An aspartate in a loop, just past the end of a helix, offers both a negative charge and backbone hydrogen-bonding groups to an approaching antibody. It belongs to the target, a phosphoribosyltransferase domain-containing protein from Phytohabitans flavus. All structures here are models, and the effects on binding are estimates that have not been tested experimentally.

Target sequence: MLISWEQACLLADDLATQVTKGDCQLNFIVAIARGGFVPARLLSARLDVARLASIGIRYIDDSRTRREFYSFPHPVGNDHRILLVEDVLETGQSLLDARDRLVEAGARVWTAAYFYQSRSAVPRTSRWACGTSRSCFPGTEDLPAVLP

Starting antibody Fv: VH: QVQLQQSDAELVKPGASVKISCKASGYSLTFRQIHWVKQKPEQGLEWIGYIRAYIDYVKYNEKFKGKATLTADKSSSTAYMQLNSLTSEDSAVYFCKMKTGDYWGQGTTLTVSS VL: DIVMTQSQKFMSTSLGNRVSVTCKASQNVYIDVAWFQQKPGQSPKTLIYSASERASGVPDRFTGSGSGTDFTLTINNVQSEDLAEYFCQQTEVFPPTFGGGTKLEIK

Structure prediction before any mutation:
């Protein structure tokens, strides 16, 4: 999928507006490599969140049941209110795996993507996405919420 | 060397309105959160709200909804706070503050007197 | 709203002493607490954020500690320039709220 730089900026504006209205008080943005880098950097500026890192995941088998994290931010703890960002959610498995790992480390996690595919495993009601806006994902399995 | 320069002290009558400015030098306000804080001489600090100029978003402390209106001019790197229907309870020093970093304006003293 | 209580409104000390300013939150605010210094006639200045992280340019004789509901700003080796009022603030829940302040006097 190809979009222009102008379209990428407009999508980031839309996501930033949705996220801001959620009042999550985010202090850390994490991109899922590779697609998440551009949206995350644009959101870092628009949300005024300077701390930015990435998670890299490699799947060992076709079923995506075994995985390896080849990069992960440190430190991560209970003081972090993280926006986890991807460009397109196809299956959504990378986003769920990254979320679970960050929650295991103690963080509170919200998710955002530019687009999602209808077959994505991530619940549509549990994330922000351009073109189909939803409330924040609360860091639990399937319900979006703006956590105070 | 970021500086937030606020407008001069104001002496106004009850019922009037005032607009306090907060101009940034050395930084663009476009993507920054600009917070406003009230300080009364014998009382502590109260948070009024913040503005994100790029997306025209304002969040208010409920106590100040209807009292304060936050705006910004993106092209001049200036944030504004308008206070309406002034009473003696509005007499205070008002600060603007950039969320990122330790940048406070010098404060604007507002005196509401009949 | 979360109430931040600084039970000591005034403190007096001598040069070189160690003082501790305390702040109690009415509910859990994790580590989302900042400390500010305000010298007479000046704007507030951030000393500590995230309960224990020293802001840029702040001398290491200022330390912050605590989590949850109980927070402490400790000033070691008090200097004459530390004559100021000290405020805590929580940023966990909107609206952010400040403690009532503690004025430090140096004899």
């Amino acid at each position: 999928m190809l979009i222009s730089w102008e379209q990428a900026c407009l999508l980031a504006d839309d996501l930033a507006t949705q996220v801001t209205k959620g009042d999550c008080q985010l202090n850390f943005i994490v991109a899922i490599a590779r697609g998440g880098f551009v949206p995350a950097r644009l959101l870092s500026a628009r949300l005024d969140v300077a701390r930015l890192a990435s998670i890299g995941i490699r799947y060992i088998d076709d079923s995506r049941t075994r995985r390896e994290f080849y990069s992960f931010p440190h430190p991560v703890g209970n003081d972090h209110r993280i926006l986890l960002v991807e460009d397109v959610l196809e299956t959504g498995q990378s986003l769920l795996d990254a979320r679970d790992r960050l929650v295991e480390a103690g963080a509170r996690v919200w998710t955002a993507a530019y687009f999602y595919q209808s077959r994505s495993a991530v619940p549509r009601t549990s994330r922000w996405a351009c073109g189909t806006s939803r409330s924040c994902f609360p860091g639990t399995e399937d319900l979006p919420a703006v956590l105070p | 060397q970021v500086q937030l320069q606020q407008s001069d002290a104001e002496l106004v009558k009850p019922g009037a309105s005032v607009k306090i400015s907060c101009k940034a030098s050395g930084y663009s306000l476009t993507f920054r959160q600009i917070h406003w804080v009230k300080q009364k001489p014998e009382q502590g600090l109260e948070w009024i709200g913040y503005i994100r100029a790029y997306i025209d978003y304002v969040k208010y402390n409920e106590k100040f909804k209807g009292k304060a209106t936050l705006t910004a001019d993106k092209s001049s790197s200036t944030a504004y706070m308008q206070l309406n229907s002034l009473t003696s309870e509005d007499s205070a020093v008002y600060f603007c503050k950039m969320k990122t970093g330790d940048y406070w304006g010098q404060g604007t003293t507002l005196t509401v007197s009949s | 709203d979360i109430v931040m209580t600084q039970s000591q409104k005034f403190m007096s000390t001598s040069l070189g002493n160690r003082v501790s300013v305390t702040c109690k939150a009415s509910q859990n605010v994790y580590i989302d607490v900042a400390w500010f210094q305000q010298k007479p006639g000046q704007s507030p200045k951030t000393l500590i954020y995230s309960a224990s992280e020293r802001a840029s340019g702040v001398p290491d004789r200022f330390t912050g500690s605590g989590s949850g509901t109980d927070f402490t700003l400790t000033i070691n080796n008090v200097q004459s320039e530390d004559l100021a009022e000290y405020f805590c603030q929580q940023t966990e829940v909107f609206p952010p709220t400040f403690g009532g302040g503690t004025k430090l006097e140096i004899k």

Numbering runs sequentially along each chain. That aspartate, target D48, meets heavy-chain R32, Q33 and T100, while the light chain reaches target Q25, D79, R81 and R108.

The first candidate is heavy-chain Y50L with light-chain E92R. Y50, in CDR-H2, only grazes target T20 and D23. E92, in CDR-L3, forms salt bridges with target R81 and R108 and hydrogen-bonds through its backbone to Q25. The pair underperforms the starting design in silico. No reliable pose emerges; placing a positive charge beside arginines is a plausible cause, though Y50L may contribute.

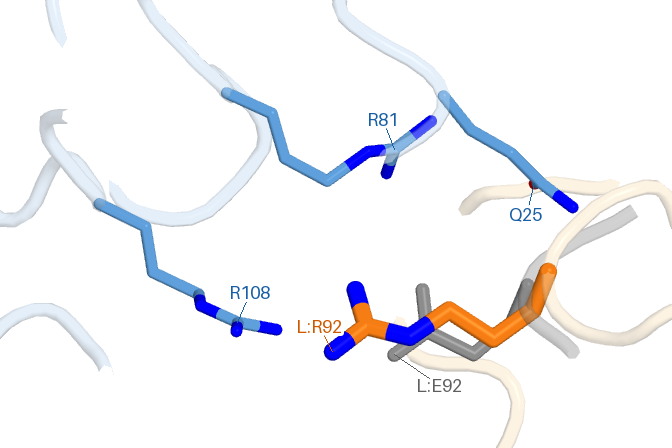
Light-chain E92R near target Q25, R81 and R108, with the old side chain gray, the new one orange and target residues blue. Throughout, dashed lines are the polar contacts of just the one model drawn; the text counts only contacts that most of the models share.

Light-chain D32M/E92R combines the same charge reversal with a change in CDR-L1, where D32 lightly brushes target R108. These substitutions are expected to hurt binding. The model cannot place the antibody confidently, perhaps because acidic groups facing a basic patch are lost together.

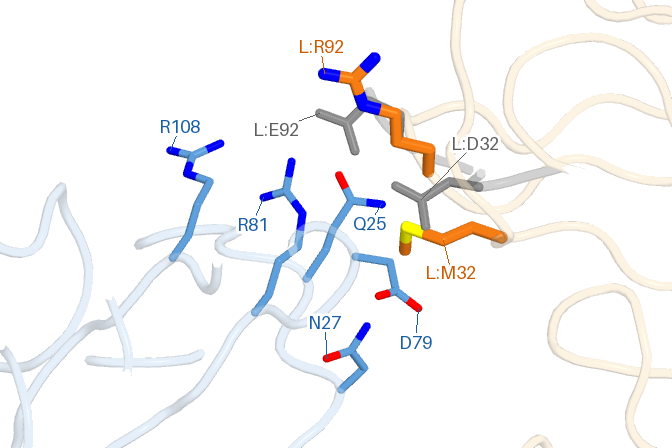
Light-chain D32M/E92R near target Q25, D79, R81 and R108.

Next come heavy-chain Y57H and light-chain T91E. Y57, in CDR-H2, rests against target helix residues T20 and K21, and the backbone of T91, in CDR-L3, bonds to target Q25. The combination is predicted to be harmful. With the pose uncertain, neither the smaller ring nor the added charge can be singled out.

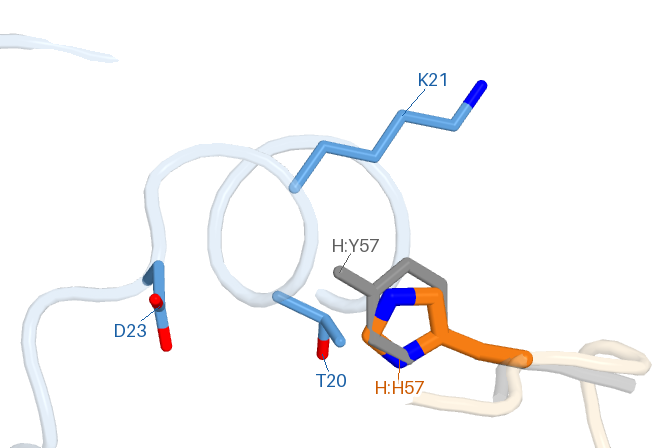
Heavy-chain Y57H near target T20, K21 and D23.

Heavy-chain T100S alters a CDR-H3 residue that hydrogen-bonds to target D48. It outperforms the starting design in silico and becomes the current lead. Serine keeps the bond, so the contacts do not explain the gain, although a hydroxyl without a neighboring methyl may fit more easily.

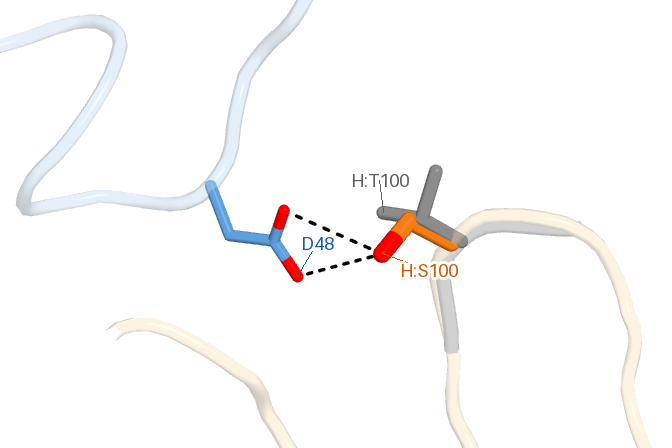
Heavy-chain T100S beside target D48.

Light-chain T91N changes only the threonine whose backbone bonds to target Q25. The substitution is expected to reduce affinity sharply. No dependable pose is found. A backbone bond does not itself require threonine, so the small branched side chain may help hold the loop in shape.

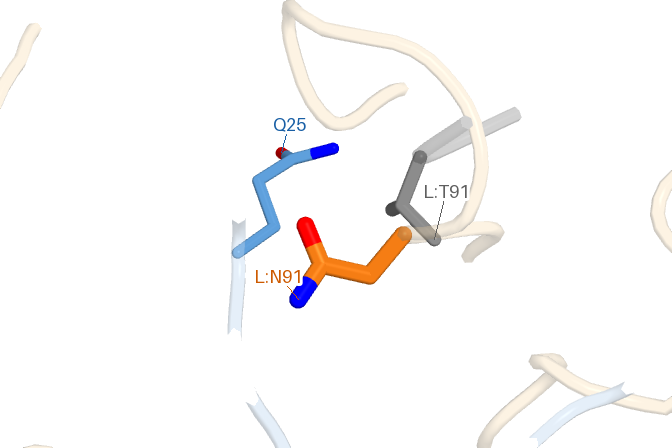
Light-chain T91N beside target Q25.

Heavy-chain Y57S and light-chain E92Q replace the ring lying on target T20 and K21 and the acid paired with R81 and R108. Together they are predicted to be severely damaging. The complex is not modeled with confidence. Serine offers little packing surface and glutamine cannot form salt bridges, so either loss could matter.

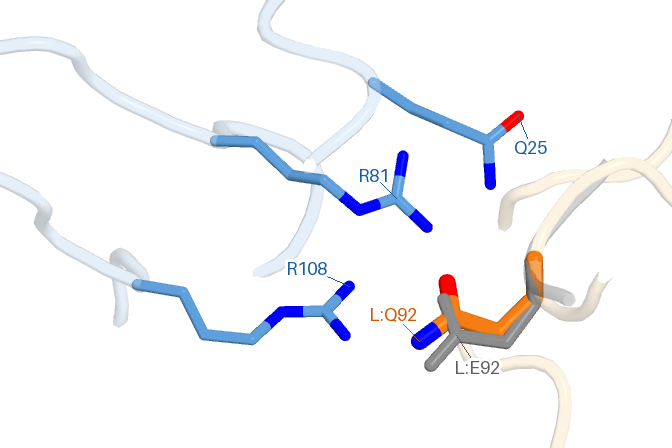
Light-chain E92Q, laid onto the earlier design's pose, near target Q25, R81 and R108.

In CDR-L1, light-chain I31V shortens a side chain that sits against target loop residue D79. This candidate outperforms the current lead by a wide margin in silico and takes its place. Valine contacts N78 as well as D79, suggesting that a shorter branched residue lets the loops settle closer.

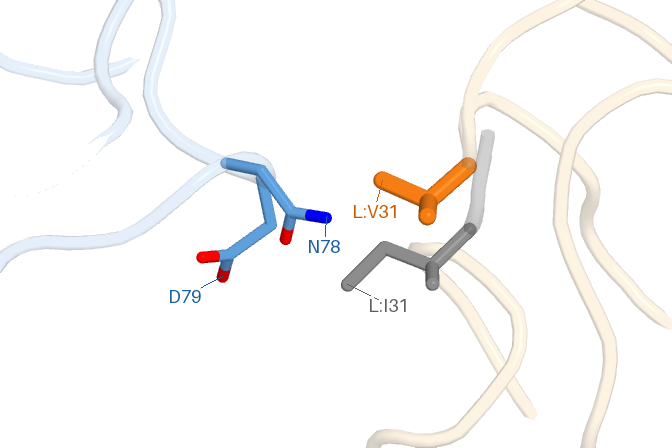
Light-chain I31V beside target N78 and D79.

The next candidate joins heavy-chain R52N with light-chain F94Y. In the current lead, R52 of CDR-H2 touches target T20 and L47 and hydrogen-bonds to T20 and the backbone of R46 and L47. F94 of CDR-L3 lies against target D23 and Q25. The pair is expected to enhance affinity, and both substitutions are carried forward.

N52 retains just the bond to the R46 backbone, while Y94 keeps the same partners as phenylalanine. Heavy-chain F31 loses touch with target A45 and R46, but heavy-chain Y54 gains A45, I55 gains R46, and K99 now bonds to the target L47 backbone. A smaller residue at 52 may let its neighbors reseat, though this candidate cannot separate the two substitutions.

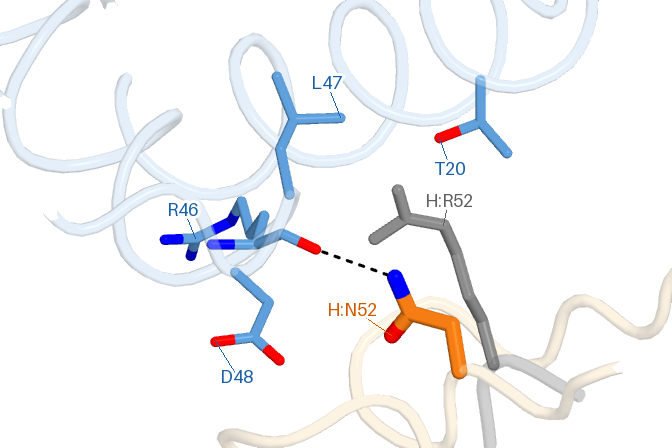
Heavy-chain R52N near target T20, R46, L47 and D48.

Heavy-chain Y57N replaces the tyrosine covering target T20 and K21, with no accompanying change. It is expected to hurt binding badly. Asparagine loses K21 and scarcely reaches T20. The broad ring probably matters because it covers threonine's methyl group and lysine's hydrocarbon stem, which would also fit the earlier histidine and serine results.

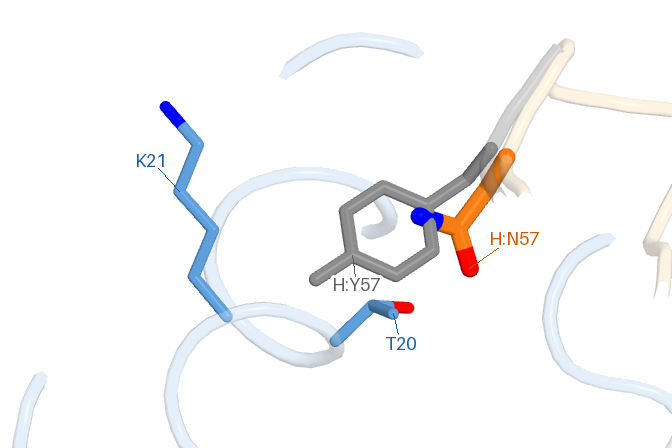
Heavy-chain Y57N beside target T20 and K21.

Heavy-chain I55V/Y57R changes that tyrosine along with its CDR-H2 neighbor I55, which nestles against target A16, T20 and R46. In silico, the candidate falls far short of the current lead. It has no trustworthy pose. Arginine removes the ring and could repel K21, while the effect of valine alone is unknown.

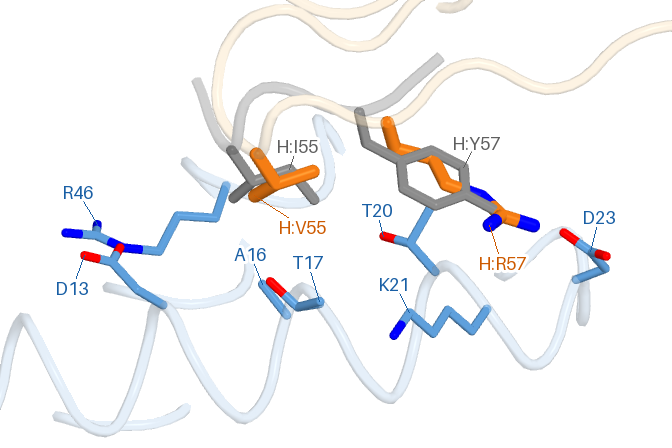
Heavy-chain I55V/Y57R near target A16, T20, K21 and R46.

Light-chain Y94E puts an acid in place of the ring resting on target D23 and Q25. The change is predicted to be damaging. Glutamate still touches both and adds a hydrogen bond to Q25, but its charge sits close to that of D23. Heavy-chain K59 loses its packing against D23, and light-chain T91 and E92 lose their backbone bonds to Q25. Repulsion probably unsettles more than the new bond repays.

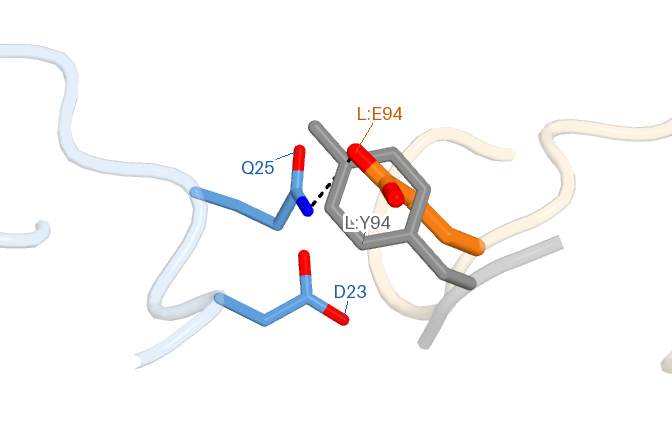
Light-chain Y94E beside target D23 and Q25.

Heavy-chain I55W/Y57N enlarges the residue contacting target A16, T20 and R46 and shrinks the one over T20 and K21. A steep reduction in affinity is expected. The pose is unresolved, and because Y57N alone already fares so poorly, little can be concluded about tryptophan.

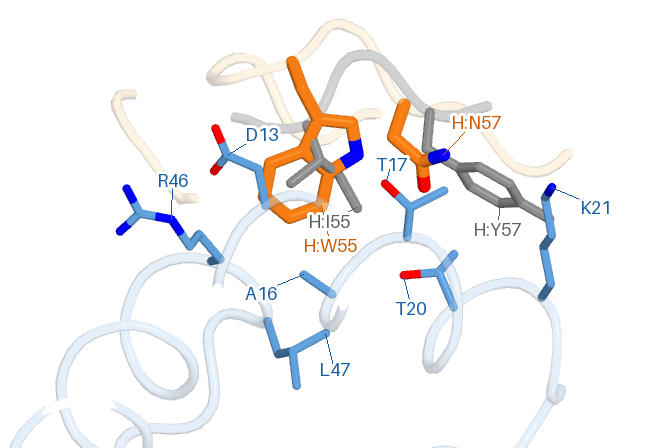
Heavy-chain I55W/Y57N near target A16, T20, K21 and R46.

In CDR-H3, heavy-chain K99R replaces a lysine that leans on target D48 and hydrogen-bonds to the backbone of L47 and D48. It is predicted to be harmless but no improvement, so the current lead keeps lysine. Arginine preserves those bonds and reaches the target L26 backbone, though it no longer packs against D48. Heavy-chain Q33 also gains a bond to the L47 backbone. Either long, positive donor seems to suit this spot.

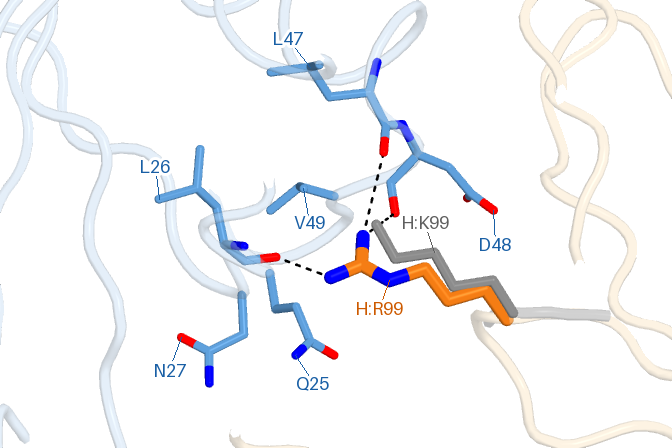
Heavy-chain K99R near target L26, L47 and D48.

Light-chain D32N/Y94F neutralizes D32, which in the current lead forms salt bridges with target R81 and R108, and removes the hydroxyl from the ring against D23 and Q25. The pair is predicted to be tolerated, with essentially no change, and is not adopted. N32 only skims the arginines, while F94 retains its packing. Unless the effects cancel, neither that charge nor that hydroxyl is essential, hinting that heavy-chain R52N supplied the earlier paired gain.

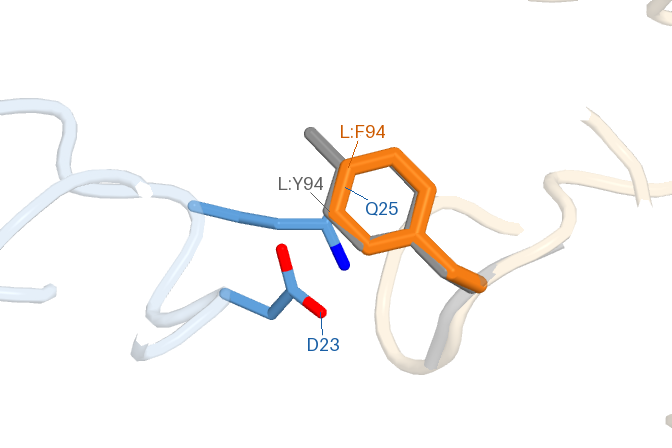
Light-chain Y94F beside target D23 and Q25.

The best design overall carries heavy-chain R52N/T100S and light-chain I31V/F94Y. It far outperforms the start in silico, and its interface is modeled with confidence.

Final sequence: VH: QVQLQQSDAELVKPGASVKISCKASGYSLTFRQIHWVKQKPEQGLEWIGYINAYIDYVKYNEKFKGKATLTADKSSSTAYMQLNSLTSEDSAVYFCKMKSGDYWGQGTTLTVSS VL: DIVMTQSQKFMSTSLGNRVSVTCKASQNVYVDVAWFQQKPGQSPKTLIYSASERASGVPDRFTGSGSGTDFTLTINNVQSEDLAEYFCQQTEVYPPTFGGGTKLEIK

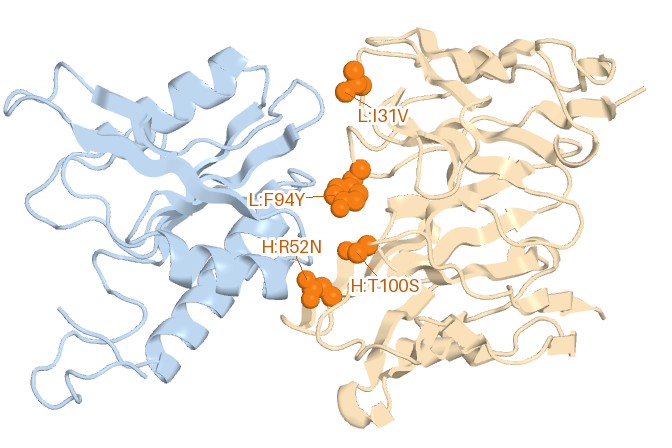
The final complex, with the target pale blue, the binder pale orange and side chains that differ from the start as orange spheres.

Around target D48 and the adjoining backbone, the predictions favor positive charge and hydrogen-bond donors: heavy-chain R32 and Q33, lysine or arginine at 99, serine at 100 and probably a compact asparagine at 52. Against the target helices they favor packing by heavy-chain Y54, I55 and especially Y57, whose ring covers T20 and K21. Heavy-chain K59 complements target D23.

On the light chain, they favor valine at 31 against target N78 and D79, threonine at 91 beside Q25, and an uncharged aromatic ring at 94 over D23 and Q25. Glutamate at 92, facing R81 and R108, looks worth keeping, although it is never changed alone. The changes to avoid, by these predictions, are replacing heavy-chain Y57 or light-chain T91, adding an acid beside target D23, and probably pointing a positive charge at R81 and R108.